A glutamate on a helix of 50S ribosomal protein L17, surrounded by other charged side chains, marks the site considered here for a nanobody binder. All structures and effects on binding come from computational prediction, not from laboratory tests.

Target sequence: MAKLGRTKDQREALVKNQCRDLLLKEKIKTTLAKAKKTQKFCEKIVTKAKDDDQSTRRELRRHFKQETVEKAIELGQRYRDREGGYTRVLKMGPRRSDGAEIAVIELV

Starting nanobody: QVQLQESGGGLVQPGGSLRLSCAASGTIFKIYVLGWYRQAPGKERELVASISSRDITDYAESVEGRFTISRDNVKNTLYLQMNSLKPEDTAMYYCRDFNTNSWGQGTQVTVSS

Modelled complex:
């Protein structure tokens, strides 16, 4: 059983923080399960960021500070001709300490 | 590759004004998302102003109303007009191109009496 201390709010914050890191660094390493959840959220962010206007920026600022919002806007422009599939997940095998499946998630 | 070069920094009295410039060179690209950062000694770098390809601007709360970001796409130059300068604005100022994640070398702004 999970440690029972991770609430919905804590899980959402983890995904948001990993998404921020992925957008800013374009590549992160995490567990496979977290990578998949982060991928789903981040791709929604990039799709939304294709529409650079004040309403979109206000919505993005609900999740991220100015720097990350500006990066998301740039990524939306970078991938404007692509419908989804802005990231890939690469499985790296289990971690020695606890056997968790590790993955790299990166922008395409 | 985009290369960025800042200029326009200097020593100024509180309440004064400076205009920073950032010239872009290298491969010809449209300038999409650009920003000005600053870093004071012992502090982390912070984004103070940004401008998108559609000229939508945003500012850090600490500089809003005093700083104005703009650009000249013909000259490939980014500007930061800094008015009503305060001692806490003292920092090394850097421009950044979010598209290539390129940075300039910085220009020092010092506000002291």
């Amino acid at each position: 059983m999970a440690k029972l201390g991770r609430t919905k709010d804590q899980r959402e914050a983890l995904v948001k923080n990993q998404c921020r890191d992925l957008l800013l660094k374009e590549k992160i390493k995490t567990t496979l399960a977290k990578a998949k959840k982060t991928q789903k959220f981040c791709e929604k962010i990039v799709t939304k960021a294709k529409d650079d206007d004040q309403s979109t920026r206000r919505e993005l600022r609900r999740h991220f500070k100015q720097e990350t919002v500006e990066k998301a806007i740039e990524l939306g422009q970078r991938y404007r001709d692509r419908e989804g599939g802005y990231t890939r997940v690469l499985k790296m095998g289990p971690r020695r300490s606890d056997g968790a499946e590790i993955a790299v998630i990166e922008l395409v | 590759q985009v290369q960025l070069q800042e200029s326009g920094g200097g020593l100024v009295q509180p309440g004064g004004s400076l205009r920073l410039s950032c010239a872009a060179s290298g491969t010809i690209f449209k300038i999409y998302v650009l920003g000005w950062y600053r870093q004071a000694p012992g502090k982390e770098r912070e984004l103070v102003a940004s401008i998108s390809s559609r000229d939508i601007t945003d500012y850090a709360e600490s500089v809003e109303g005093r700083f104005t970001i703009s650009r000249d796409n013909v000259k490939n130059t980014l500007y930061l007009q800094m008015n009503s300068l305060k001692p806490e604005d003292t920092a090394m100022y850097y421009c950044r191109d979010f598209n290539t994640n390129s940075w300039g070398q910085g220009t020092q702004v010092t506000v002291s009496s």

Residues are numbered sequentially, without an antibody numbering scheme. Each step is compared with the parent sequence, the best design so far.

The first step changes the binder's Val33 to His in CDR1 and Ser52 to Val in CDR2. Neither has defined contacts, because the starting nanobody cannot be placed reliably on the target. The predicted outcome for binding is a decline. The variant also lacks a dependable placement, so contacts offer no explanation, and the parent stays.

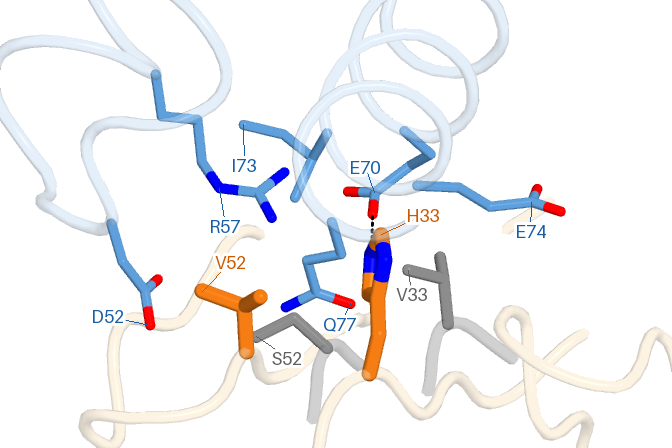
Val33 to His and Ser52 to Val near target Asp52, Glu70 and Glu74, with old side chains gray, new ones orange and target residues blue. In every panel, a dashed line is a polar contact in that particular model; only those that persist from model to model count as bonds in the text.

The next step changes Arg54 to Gly and Thr57 to Tyr, both in CDR2 and both without defined contacts. The variant is predicted to bind far more strongly, and becomes the parent sequence. The nanobody now has a defined position, although Gly54 makes no consistent contact and Tyr57 only grazes target Gln54. Glycine's flexibility or tyrosine's bulk may help the loop settle, but neither swap can be credited alone.

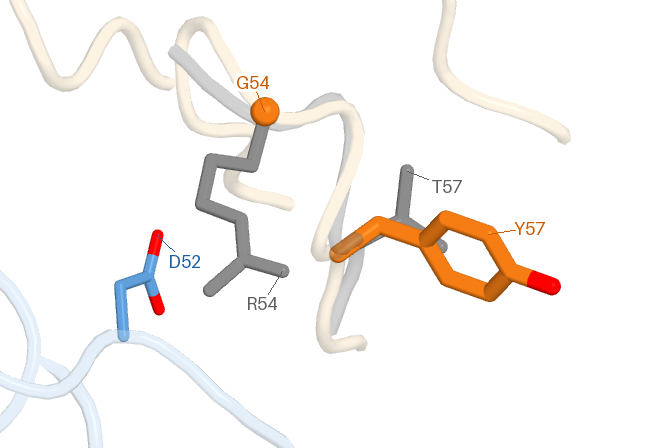
Arg54 to Gly and Thr57 to Tyr, with target Asp52.

In CDR2, Ser50 hydrogen-bonds to target Gln66 and Glu70 and rests against the latter. Ser50 to Gly is predicted to be highly unfavorable for binding, and is dropped. Glycine only brushes those residues. The binder's Ala60 gains a backbone hydrogen bond to Gln66, but its Tyr32 and Val33 lose theirs to target Glu74. The serine hydroxyl probably helps align the neighboring loop as well as its own.

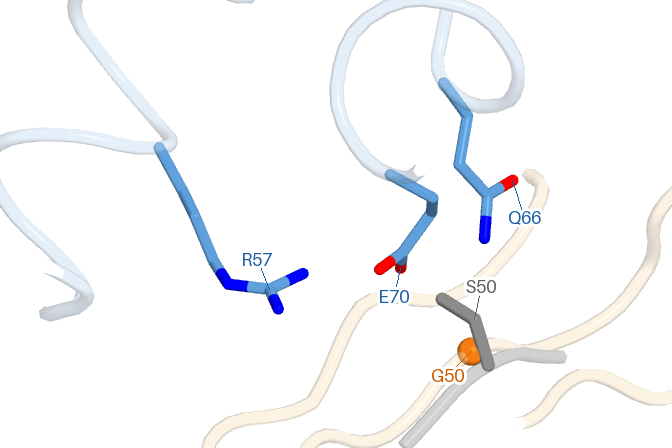
Ser50 to Gly, with target Arg57, Gln66 and Glu70.

In CDR3, Phe98 lies against target Glu70, Lys71 and Glu74, with a backbone hydrogen bond to Lys71. When Phe98 to Arg is introduced, the modelled complex is much weaker. No reliable placement remains, and the swap is discarded. Arginine might seem suited to the glutamates, but their side-chain carbons may be better matched by a flat, nonpolar ring.

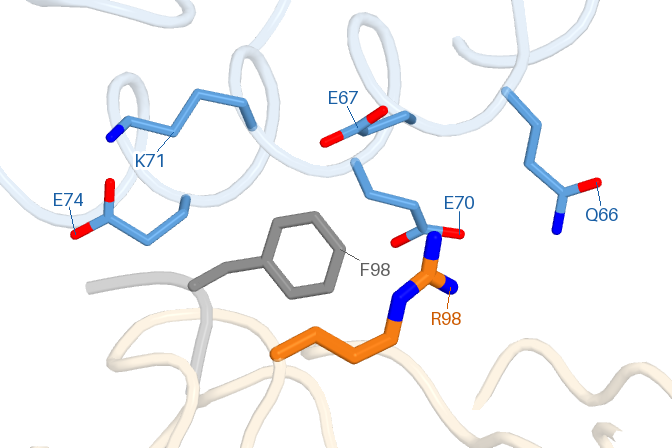
Phe98 to Arg, with target Glu70, Lys71 and Glu74.

The following step pairs Phe98 to Asp with Asn99 to Ile. Beside the ring's contacts, Asn99 touches target Glu74 and hydrogen-bonds to target Arg78 through both backbone and side chain. The predicted outcome is a steep decline, and neither swap is kept. The binding position becomes uncertain, plausibly because aspartate brings negative charge among glutamates while isoleucine has no polar side-chain group for Arg78.

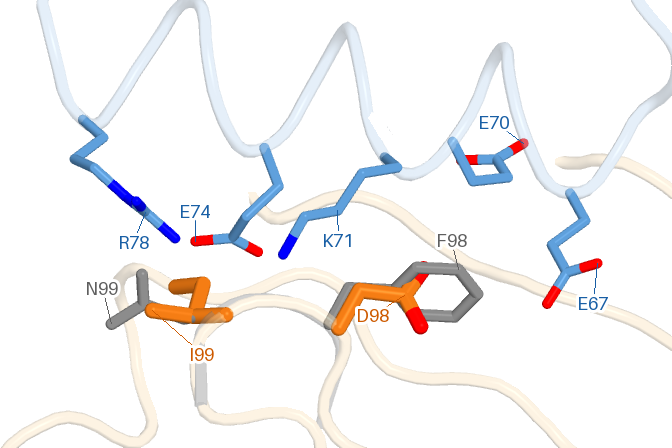
Phe98 to Asp and Asn99 to Ile, overlaid on the parent's pose, with target Glu70, Glu74 and Arg78.

Asp58 in CDR2 forms a salt bridge with target Arg61, touches and backbone-bonds to Gln66, and sits near the like charge of Glu70. With Asp58 to His, the variant is predicted to bind about as strongly as the parent, which is retained. Histidine keeps only the packing against Gln66, and the binder also loses Leu47's contact with target Glu67 and Ser50's bond to Gln66. Relief from repulsion may offset these losses.

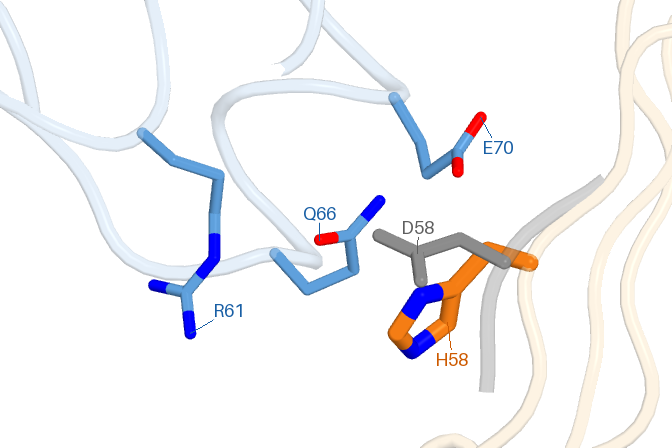
Asp58 to His, with target Arg61, Gln66 and Glu70.

Asn99 to Asp alters the CDR3 residue that meets target Glu74 and Arg78. The swap is computed to be strongly unfavorable, and is set aside. The nanobody no longer docks in a well-defined way. Since the shape hardly changes, repulsion from Glu74 probably outweighs any attraction to Arg78.

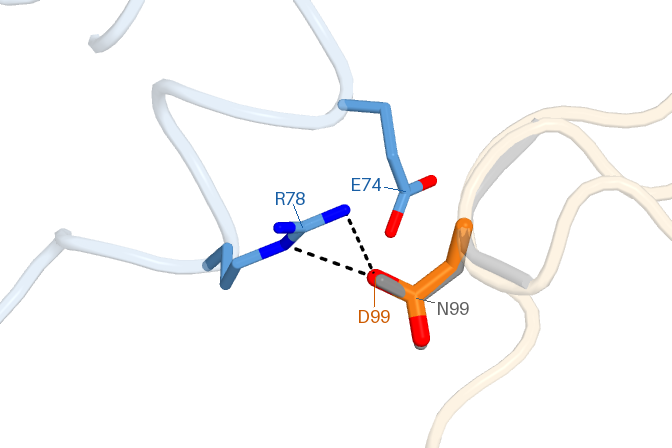
Asn99 to Asp, with target Glu74 and Arg78.

Another step combines Ile31 to Leu in CDR1 with Arg96 to Thr in CDR3. Ile31 only skims target Glu74, whereas Arg96 forms a salt bridge with target Glu67. When both are introduced, the predicted complex is far weaker, so the parent stands. The variant has no trustworthy placement. Losing the salt bridge is a plausible cause, though the leucine may contribute.

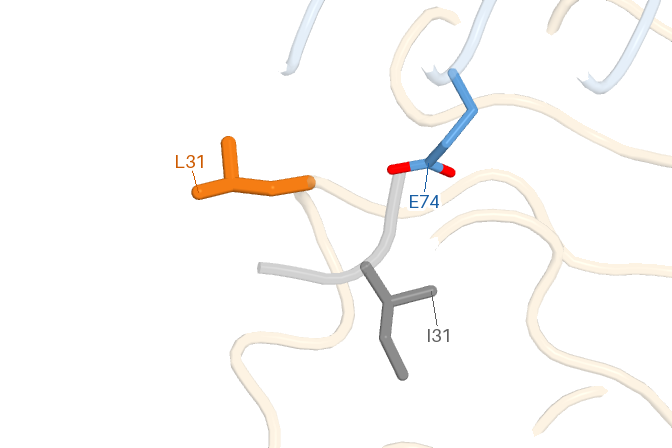
Ile31 to Leu, overlaid on the parent's pose, with target Glu74.

The binder next receives Tyr32 to Glu and Ser50 to Asp. Tyr32, in CDR1, lies against target Asp52, Ile73 and Gln77, hydrogen-bonding to Asp52 and, through its backbone, to Glu74. Ser50 bonds to Gln66 and Glu70. The expected outcome for binding is a large decline, and the pair is discarded. The interface is no longer defined, perhaps because both swaps replace a hydroxyl facing a target acid with another acid.

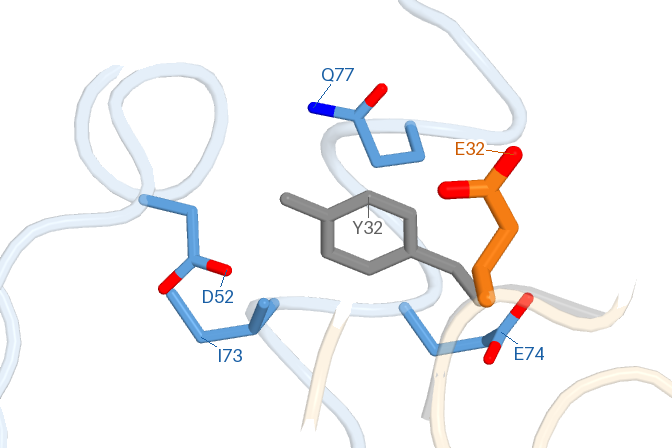
Tyr32 to Glu, overlaid on the parent's pose, with target Asp52, Ile73, Glu74 and Gln77.

Val33 to Asn is then tried with Phe98 to Tyr. Val33 nestles against target Glu70, Ile73 and Glu74 and backbone-bonds to Glu74, while Phe98 covers Glu70, Lys71 and Glu74. The variant is predicted to bind far less strongly, and is not kept. Its position on the target is unresolved. Both swaps add polarity to closely packed positions, which may be costly, but their effects cannot be separated.

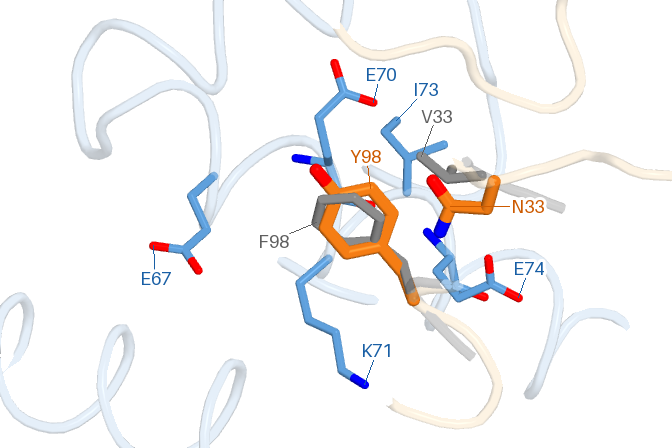
Val33 to Asn and Phe98 to Tyr, overlaid on the parent's pose, with target Glu70, Lys71, Ile73 and Glu74.

Lys30 in CDR1 makes only glancing contact with target Glu74, and Asp55 in CDR2 has no consistent partner. Lys30 to Arg together with Asp55 to Gly is predicted to be favorable for binding, and gives the new parent sequence. Arg30 still only grazes Glu74 and Gly55 has no steady partner, so contacts do not explain the gain. Removing negative charge may suit this acid-rich site.

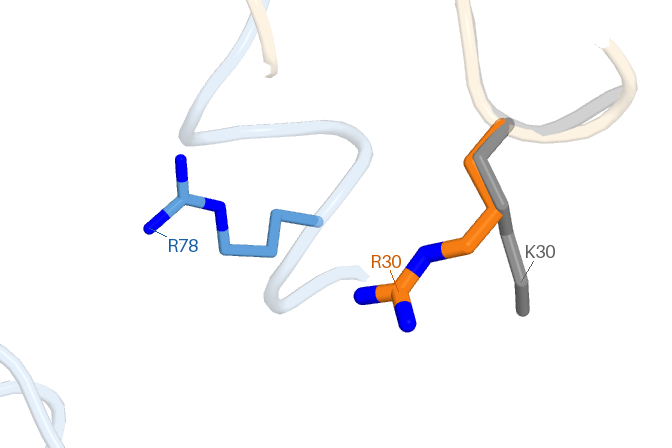
Lys30 to Arg, with target Arg78.

The next step changes Val33 to His and Tyr57 to Asn. Val33 sits against target Glu70, Ile73 and Glu74, and Tyr57 now makes a backbone hydrogen bond to target Gln54. With these swaps, the modelled complex is much weaker, and the parent is unchanged. No dependable placement survives. Histidine, like asparagine earlier, may be too polar or ill-shaped for valine's niche, although position 33 is never changed alone.

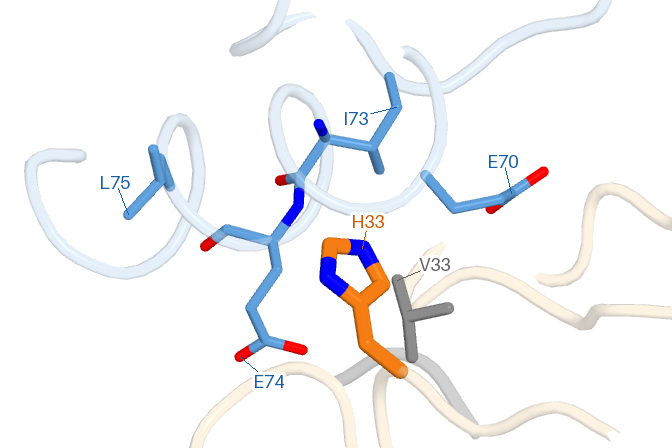
Val33 to His, overlaid on the parent's pose, with target Glu70, Ile73 and Glu74.

Asp58 to Phe revisits the CDR2 residue that pairs with target Arg61, contacts Gln66 and lies near Glu70. The predicted outcome is an improvement, and the variant becomes the parent. Like histidine, phenylalanine keeps only the packing against Gln66, with the same losses at Leu47 and Ser50, but the binder's Arg96 now also presses against target Glu67. Both rings remove the repulsion from Glu70, so phenylalanine's advantage may lie in its more hydrophobic surface.

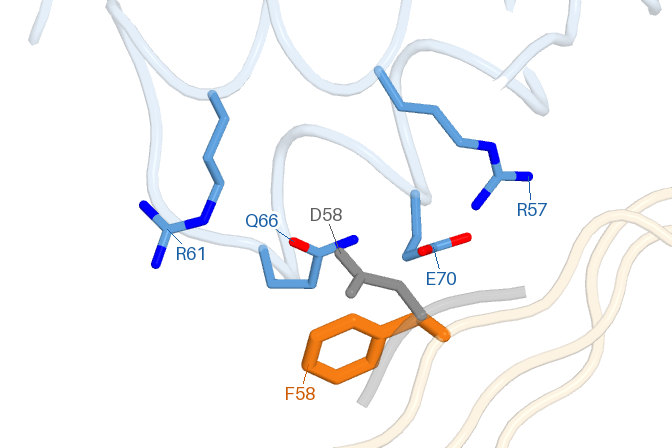
Asp58 to Phe, with target Arg57, Arg61, Gln66 and Glu70.

Two further CDR2 swaps are Ser52 to Phe and Ile56 to Leu. The binder's Ser52 hydrogen-bonds to the target's Asp52, and Ile56 rests against target Asp52, Gln54 and Arg57. The variant is predicted to bind far less strongly, and is dropped. It cannot be placed with any certainty. Phenylalanine removes a hydroxyl and may crowd the site, while leucine's different branching could also matter.

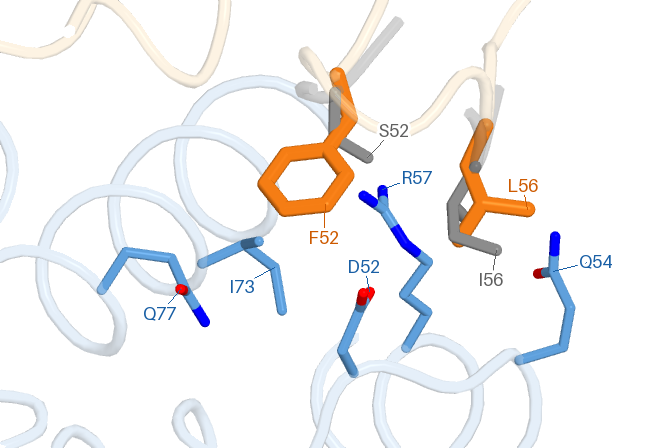
Ser52 to Phe and Ile56 to Leu, with target Asp52, Gln54 and Arg57.

Phe98 to Glu replaces the ring lying across target Glu70, Lys71 and Glu74. The swap is predicted to be markedly unfavorable, and is not retained. Glutamate keeps the backbone bond to Lys71 and touches both acids, but no longer packs against Lys71. The binder's Arg96 loses its packing with Glu67, and Asn99 its backbone bond to Lys71. New contacts, from Leu47 to target Glu70 and Asn101 to target Glu26, apparently cannot compensate for losing the ring and adding like charge.

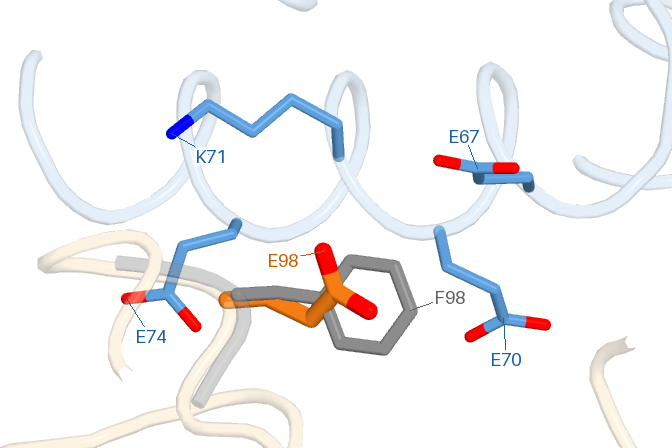
Phe98 to Glu, with target Glu67, Glu70, Lys71 and Glu74.

Tyr57 to Gln is combined with Phe98 to Met, altering the residue backbone-bonded to target Gln54 and the ring over Glu70, Lys71 and Glu74. When they are introduced, the computed complex is far weaker, and the parent remains. Gln57 scarcely reaches Gln54. Met98 preserves the ring's contacts, although Arg96 loses its packing with Glu67. Flexible chains may support the interface less well than aromatic rings, but neither swap is isolated.

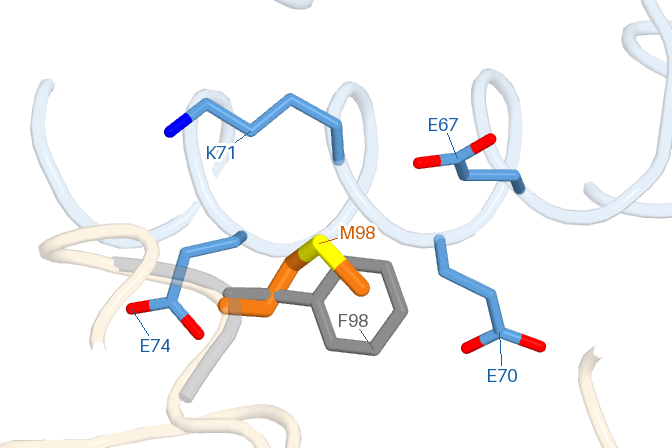
Phe98 to Met, with target Glu67, Glu70, Lys71 and Glu74.

The best design carries Lys30 to Arg, Arg54 to Gly, Asp55 to Gly, Thr57 to Tyr and Asp58 to Phe. It has a confidently modelled interface and is predicted to bind far better than the start.

Final nanobody: QVQLQESGGGLVQPGGSLRLSCAASGTIFRIYVLGWYRQAPGKERELVASISSGGIYFYAESVEGRFTISRDNVKNTLYLQMNSLKPEDTAMYYCRDFNTNSWGQGTQVTVSS

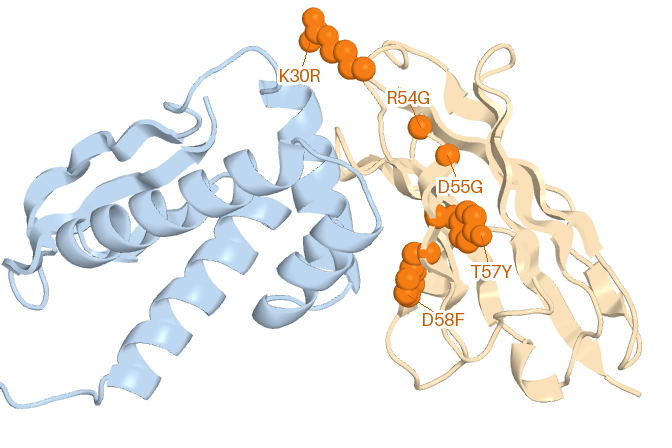
The final complex, with the target pale blue, the binder pale orange and side chains that differ from the start as orange spheres.

The predictions favor a binder that covers the target's helical stretch from Gln66 to Arg78 with nonpolar side chains and neutral hydrogen-bonding groups. Single swaps give the firmest support to phenylalanine at binder position 98 over Glu70, Lys71 and Glu74, serine at 50 facing Glu70, asparagine at 99 facing Arg78, and phenylalanine at 58 against Gln66. Paired swaps suggest keeping Tyr32 and Val33 against target Ile73 and Glu74, a small hydroxyl at 52 for target Asp52, Ile56 and Tyr57 beside target Gln54, and Arg96 opposite target Glu67.

The predictions disfavor new acidic side chains near the target's glutamates, even with a basic residue close by. They also disfavor removing the hydroxyl at 50, adding polarity at 33, and replacing the ring at 98, even with a charge that looks complementary.